The target is a thioredoxin-like fold domain-containing protein from Nitrososphaerota.

Target sequence: MLNAGVKQNHAIEIFSAGCPLCRHITDEVEIGKCEGCSQTVYDINNMTDGVKRKMRDYGITSVPATIIDGNIKVVGIPDFPWICSDELYQKLKKEYPLRKS

Starting minibinder sequence: SPSKWKSLNLRVERLKNGNYVVTIILSDKRGKEVLFQEIAIVKSFDEIRSFIRRVLREQGVSDKEIEQIINIFDKLAEVAPDRVEIFHYVNVN

Predicted structure:
Amino acid sequence: MLNAGVKQNHAIEIFSAGCPLCRHITDEVEIGKCEGCSQTVYDINNMTDGVKRKMRDYGITSVPATIIDGNIKVVGIPDFPWICSDELYQKLKKEYPLRKS
Amino acid sequence: SPSKWKSLNLRVERLKNGNYVVTIILSDKRGKEVLFQEIAIVKSFDEIRSFIRRVLREQGVSDKEIEQIINIFDKLAEVAPDRVEIFHYVNVN
């Protein structure tokens, strides 16, 4: 373990409709073993005003959608395994930036 | 795993003229091979829902699953009415 916690504390937010695909994604992310990482699942069937505001701020237009550290957005079915590593998050930051500019 | 499961990608995008492009793509479960695709241009949310219902029913998706997909569309459109995309596993019989 090269880093003592700070870089290993990813905040993962998943916007879900509670359907089979969404549940598969939330389960896979939870199993992917990012020690020190947190996972929050927002159910779009029960959106609070706060969740709606967050969805607008992140530009969430699809489900499932996964936001990591407020700067990575992966929508739909990923073509990679959710296995926590520095390599995964460097790839995600490069290939799936929340803001593409 | 059930032999009838497919991956659905449903996309709705509002055009500058106020009409909507609705795209329905069904692929194998892993999303690797497109099995079916239909695109329509419609004028309203009601027509979006009618198109989704017609196409998915023709593909053998149950009315219960279709209404779940319609509900997801309605929820996403509350937040993002100009562009919605849904990824879903559907059972086709």

Every structure and binding outcome here is a prediction from a modelled interface, not a measurement.

Does the binder mutation R83E reduce affinity for the target?

Result: No, predicted affinity increases. Arginine and glutamate at this strand 4 position both merely graze target T61, so the contacts do not explain the gain, though the charge reversal may matter. This variant becomes the current lead.

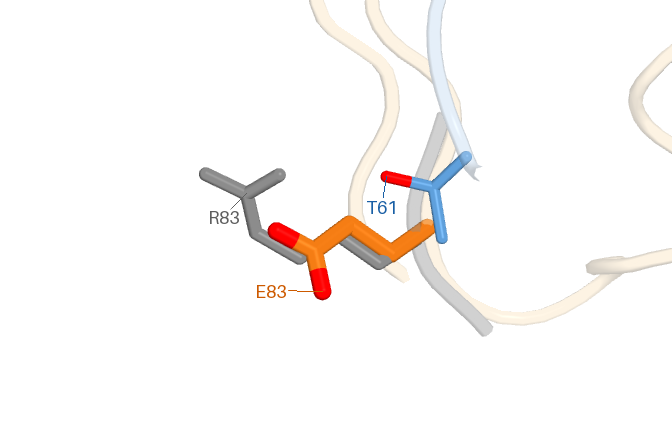
R83E beside target T61, with the old side chain gray, the new one orange and target residues blue. Dashes in these pictures mark polar contacts in a single prediction; only those that persist from model to model count as bonds in the text.

Is a variant with K75N, L76A and E85Q worth pursuing for binding?

Result: No, it is predicted to bind far worse, and it cannot be placed reliably on the target. In the current lead, helix 2 sets K75 against target M47 and L76 against target I44, T61, S62 and V63, while E85 forms backbone hydrogen bonds with target T61 and V63. Losing the leucine's bulk is a plausible cause, but this step cannot separate the mutations.

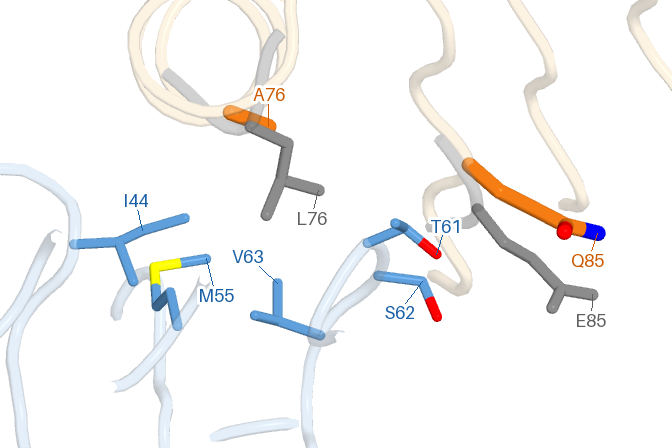
L76A and E85Q with target I44, M55, T61, S62 and V63.

How does F87E alter the way the binder recognises the target?

Result: Predicted recognition worsens sharply, leaving no trustworthy bound arrangement. F87, on strand 4, pairs its backbone with target V63 and rests against target V75 and G76. A charged carboxylate is probably a poor substitute for a ring on this nonpolar patch.

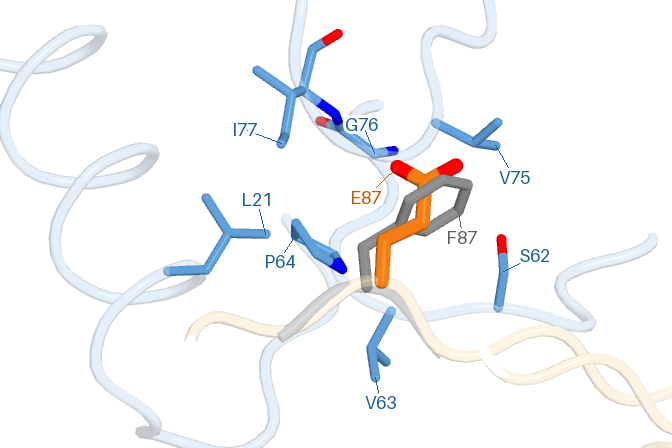
F87E laid onto the earlier pose, near target V63, V75, G76 and I77.

Would you expect K75R, V79T and E83R to help the binder engage the target?

Result: No, they are predicted to hinder it greatly. R75 adds contact with target I44, but the more polar T79 loses target M47, and binder E85 loses its backbone bond to target V63. E83R also undoes the earlier gain, so the blame may be shared.

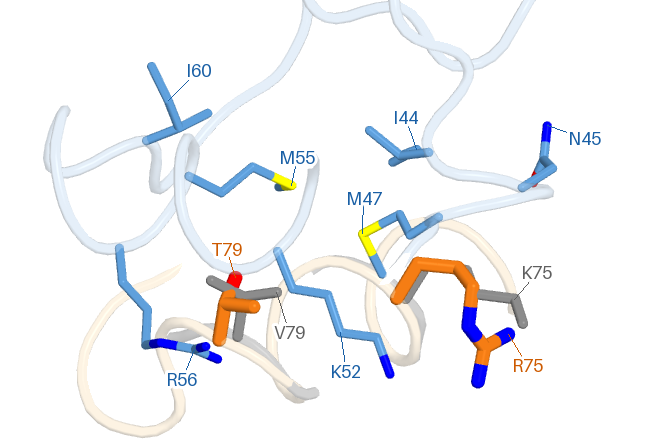
V79T and K75R near target I44, M47, K52, M55 and R56.

Would S7V tighten or loosen the grip on the target?

Result: Tighten it, by prediction. The serine on strand 1 hardly reaches target I77, whereas valine packs against it, and binder F87 picks up target L21. A nonpolar side chain likely suits the isoleucine better than a hydroxyl does. S7V joins the current lead.

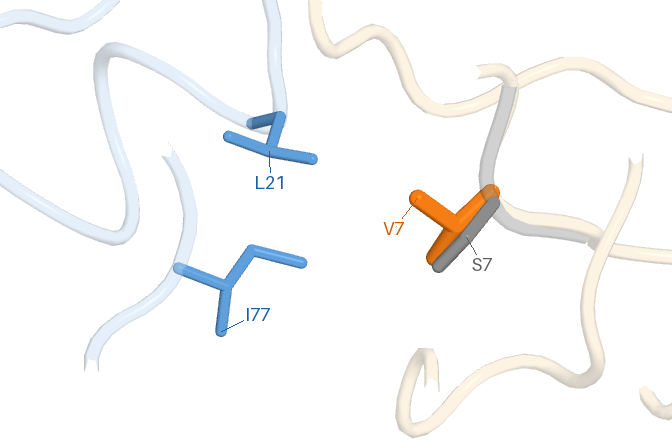
S7V with target L21 and I77.

Does L76S reduce the binder's affinity?

Result: Yes, predicted affinity falls steeply, and no dependable pose emerges. Small, polar serine presumably cannot fill the space leucine occupies among target I44, T61, S62 and V63. This time the damage traces to position 76 alone.

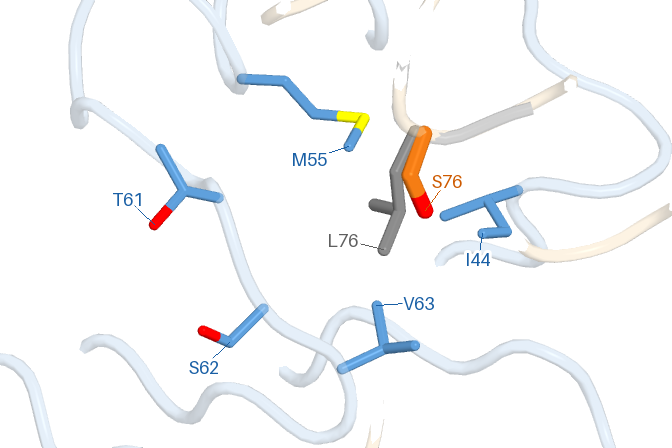
L76S among target I44, M55, T61, S62 and V63.

Is the E83D, V84E and E85R variant worth pursuing?

Result: No, modelled binding is far worse. Binder positions 83 and 84 lose touch with target T61, and position 85 gives up its backbone bonds to target T61 and V63. The binder shifts: its H88 now pairs with target T61, while its V7, L76 and A80 lose target I77, V63 and T61, respectively. Together, these mutations seem to upset the alignment of strand 4.

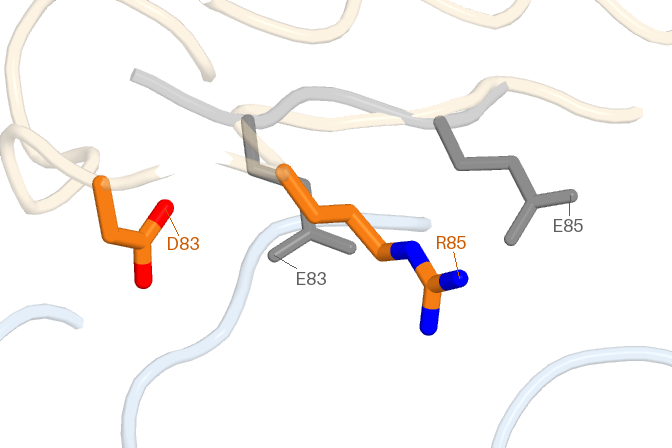
E85R and E83D, with the old binder laid onto the new pose.

How do V7L, Q37E and Y89W alter recognition?

Result: Predicted recognition improves. On strand 4, W89 keeps the tyrosine's contacts with target P20 and L21 and extends to target H24 and I77, although binder F87 loses target L21 and P64. L7 still meets target I77, and position 37, on strand 3, has no lasting contact before or after. The larger ring is a likely contributor, but this step does not isolate it. All three mutations enter the current lead.

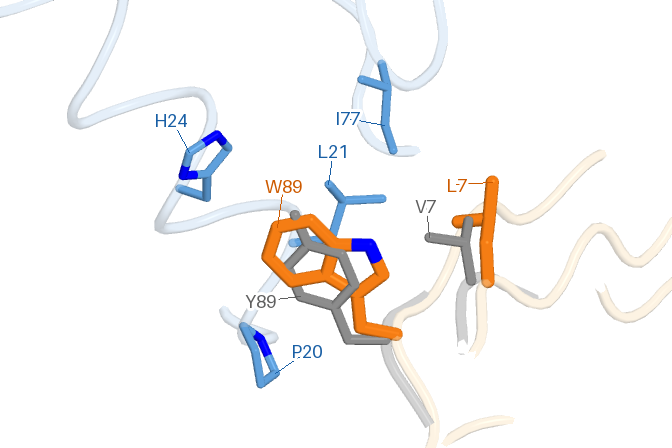
Y89W and V7L with target P20, L21, H24 and I77.

Would you expect W89I to help engagement?

Result: No, computed engagement is much weaker. Where tryptophan covers target P20, L21, H24 and I77, isoleucine only brushes L21, and a new contact between binder K75 and target I44 does not compensate. This surface appears to need breadth as well as hydrophobicity.

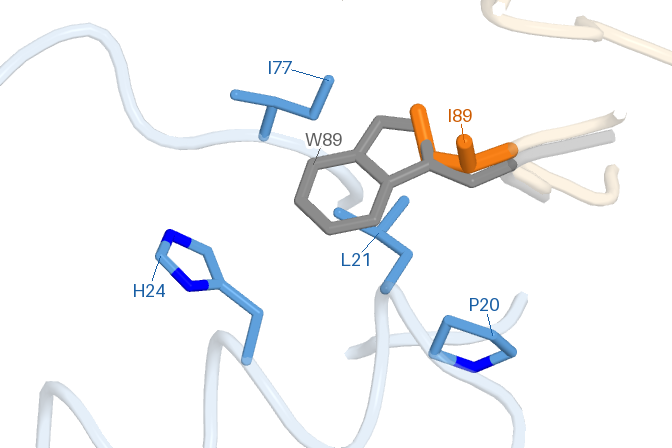
W89I with target P20, L21, H24 and I77.

Would W89Y tighten or loosen the grip?

Result: Loosen it, in the model. Tyrosine holds target P20, L21 and I77 but misses H24. This reversal isolates tryptophan's benefit, and the order of tryptophan, tyrosine, then isoleucine suggests that a wider aromatic face fits best.

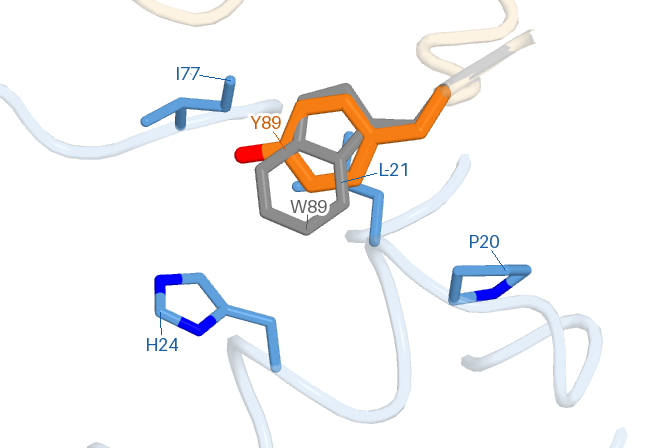
W89Y with target P20, L21, H24 and I77.

Does L7I reduce affinity for the target?

Result: Yes, predicted affinity decreases. Both isomers touch target I77, but binder W89 now loses that residue, while binder K75 gains target I44. Isoleucine's different shape may disturb the local packing, though the contacts do not settle the cause.

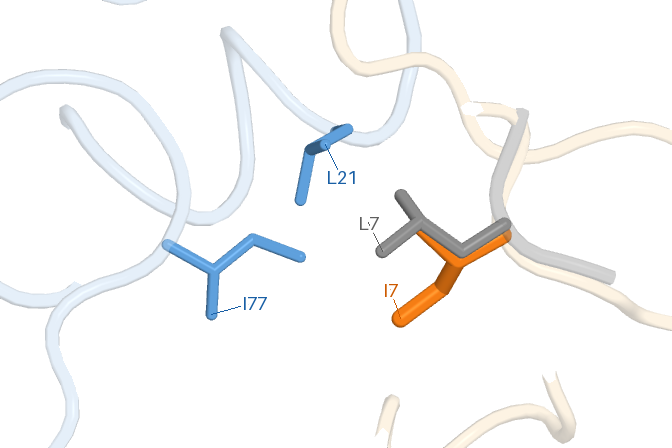
L7I beside target L21 and I77.

Is a variant carrying I72Y, E78R and V79I on helix 2 worth pursuing?

Result: No, it is expected to bind far worse. Y72 keeps target A17 and adds I44, but R78 forfeits the salt bridge to target K52, and I79 loses target R56. Nearby, binder N71 loses its hydrogen bond to target N45, binder K75 trades target M47 for N45, and binder L76 loses target T61. The larger side chains may unsettle the helix, with no single culprit identifiable.

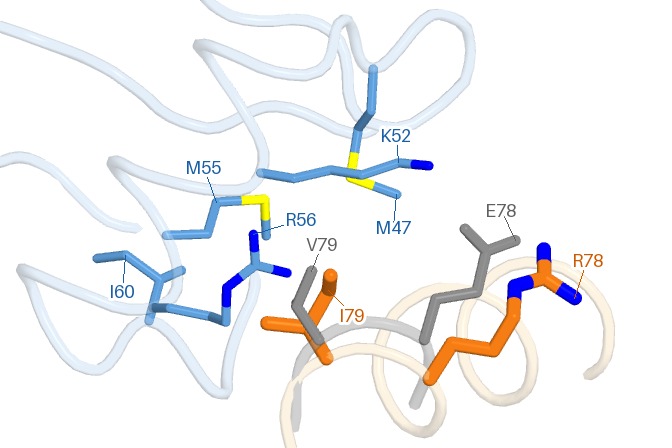
V79I and E78R near target M47, K52, M55 and R56.

How does E78I alter recognition of the target?

Result: Predicted recognition is essentially unchanged. The salt bridge to target K52 gives way to packing against target M47 and K52, whose long side chains offer nonpolar surface. One interaction apparently offsets the other, and the current lead keeps E78.

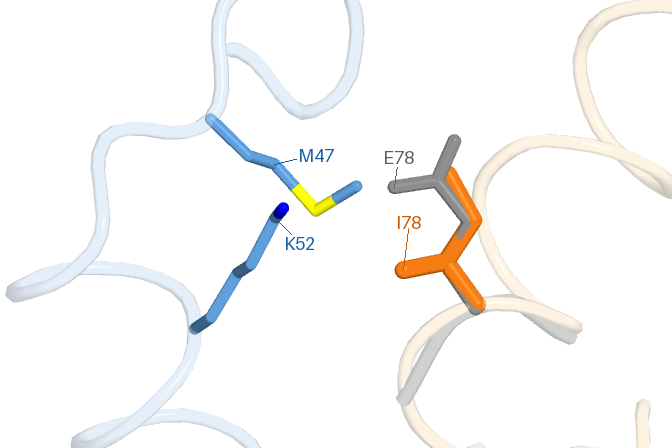
E78I with target M47 and K52.

Would you expect F87Y to help the binder engage?

Result: No, modelled engagement stays about level. Tyrosine retains the backbone bond to target V63 and contact with target G76, but loses target V75. Binder W89 also lets go of target I77, so that loss is not always costly. Keeping an aromatic ring may be enough here, and F87 stays.

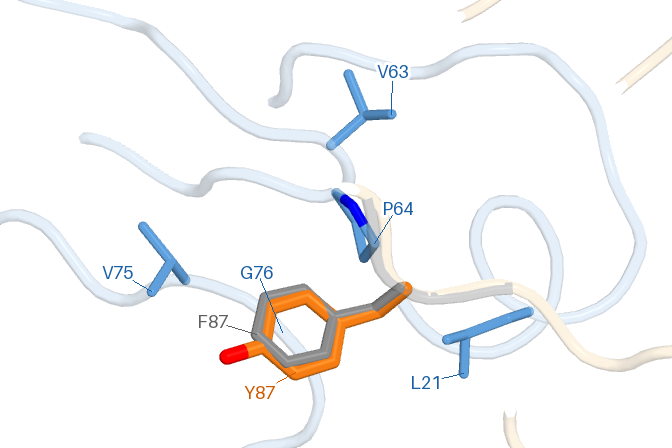
F87Y near target V63, V75 and G76.

Would R30L, E78R and F87M tighten or loosen the grip?

Result: Loosen it greatly, by prediction. Binder loop position 30 makes no stable contact either way. M87 keeps target V63 and G76 but loses V75, R78 loses the salt bridge, and binder V79 loses target R56. Repulsion between the arginine and target K52 could contribute, as could the missing ring, but neither is tested alone.

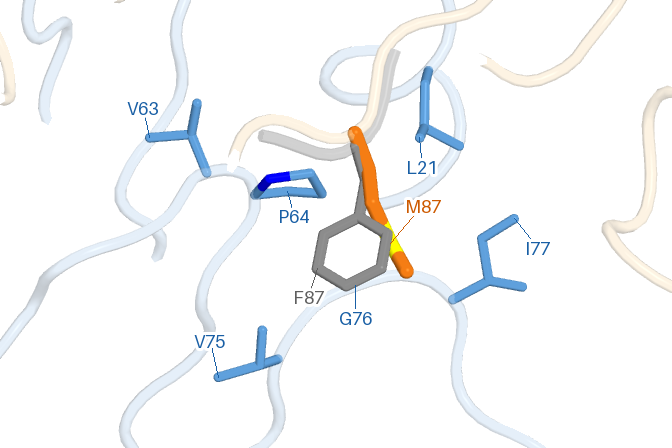
F87M near target V63, V75, G76 and I77.

Does K75W reduce the binder's affinity?

Result: Yes, computed affinity drops. Tryptophan keeps target M47 and adds N45, but binder N71 loses its hydrogen bond to that asparagine, and binder L76 loses target T61. The bulky ring seems to gain contact at its neighbours' expense.

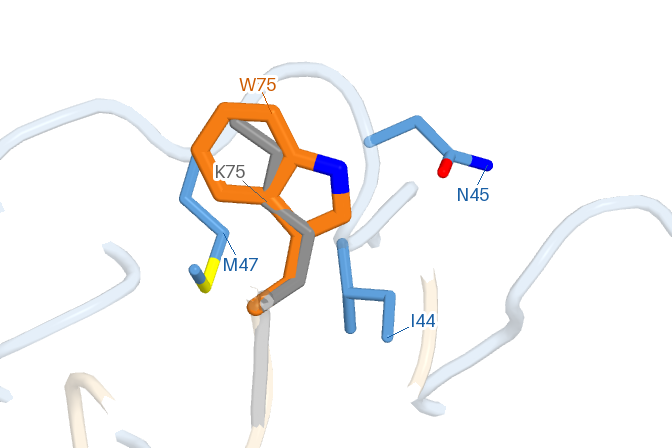
K75W with target I44, N45 and M47.

Is the N71E, L76I and F87E variant worth pursuing for binding?

Result: No, predicted binding is far worse. E71 loses the hydrogen bond to target N45, while I76 meets the same residues as leucine. E87 keeps target V63 and G76, loses V75, and hydrogen-bonds to the backbone of target I77. F87E is very harmful alone, making it a likely cause despite that new bond.

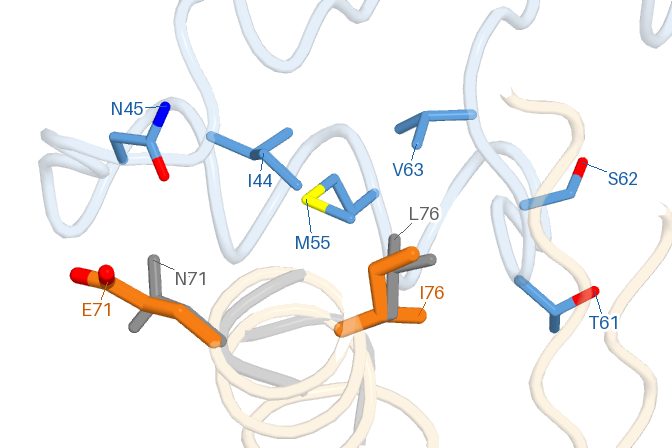
L76I and N71E near target I44, N45, T61, S62 and V63.

How does E85N alter the way the binder recognises the target?

Result: Predicted recognition is about the same. Asparagine preserves the backbone pairing with target T61 and exchanges the bond to target V63 for one to S62. This position seems to work mainly through its backbone, which may explain the tolerance. The current lead keeps E85.

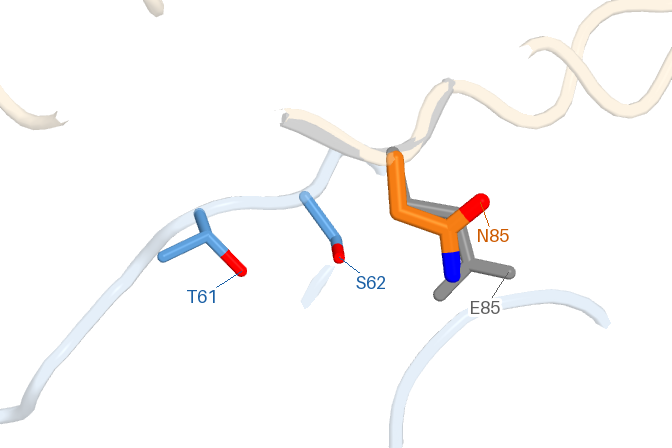
E85N with target T61 and S62.

The best design overall carries S7L, Q37E, R83E and Y89W. It has a confidently modelled interface and is predicted to bind far better than the start.

Final sequence: SPSKWKLLNLRVERLKNGNYVVTIILSDKRGKEVLFEEIAIVKSFDEIRSFIRRVLREQGVSDKEIEQIINIFDKLAEVAPDEVEIFHWVNVN

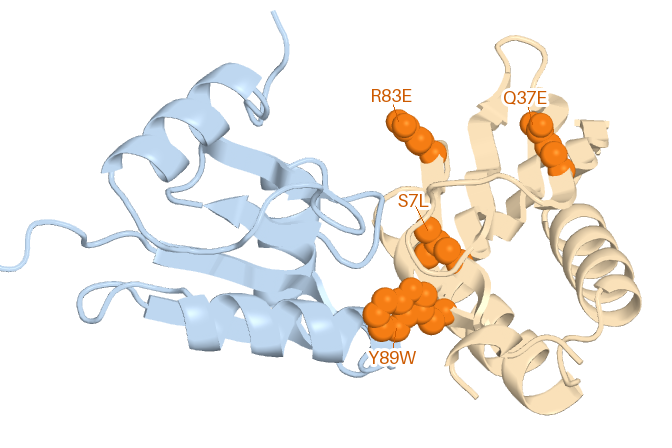
The whole final complex, with the target pale blue, the binder pale orange and side chains that differ from the start as orange spheres.

What, then, does this target want? The predictions favor a binder whose strand 4 pairs with the backbone of target T61 and V63 through positions 85 and 87, surrounded by nonpolar packing. Along that strand, they prefer glutamate to arginine at 83 and accept glutamate or asparagine at 85. They favor phenylalanine or tyrosine at 87, against target G76, and tryptophan at 89, across target P20, L21, H24 and I77. Binder position 7 does best with a nonpolar side chain against target I77, with valine ahead of serine and leucine ahead of isoleucine.

On helix 2, the predictions favor leucine at 76, nestled among target I44, T61, S62 and V63, while position 78 can meet target K52 with either glutamate or isoleucine. Binder N71, I72 and V79 are sensible to retain, although they are changed only alongside other mutations.

The predictions argue against serine at binder position 76, glutamate at 87, smaller side chains at 89, tryptophan at 75 and, less certainly, arginine at 78. They also warn against changes that shift strand 4 out of alignment, and against trusting a new contact without checking what its neighbours lose.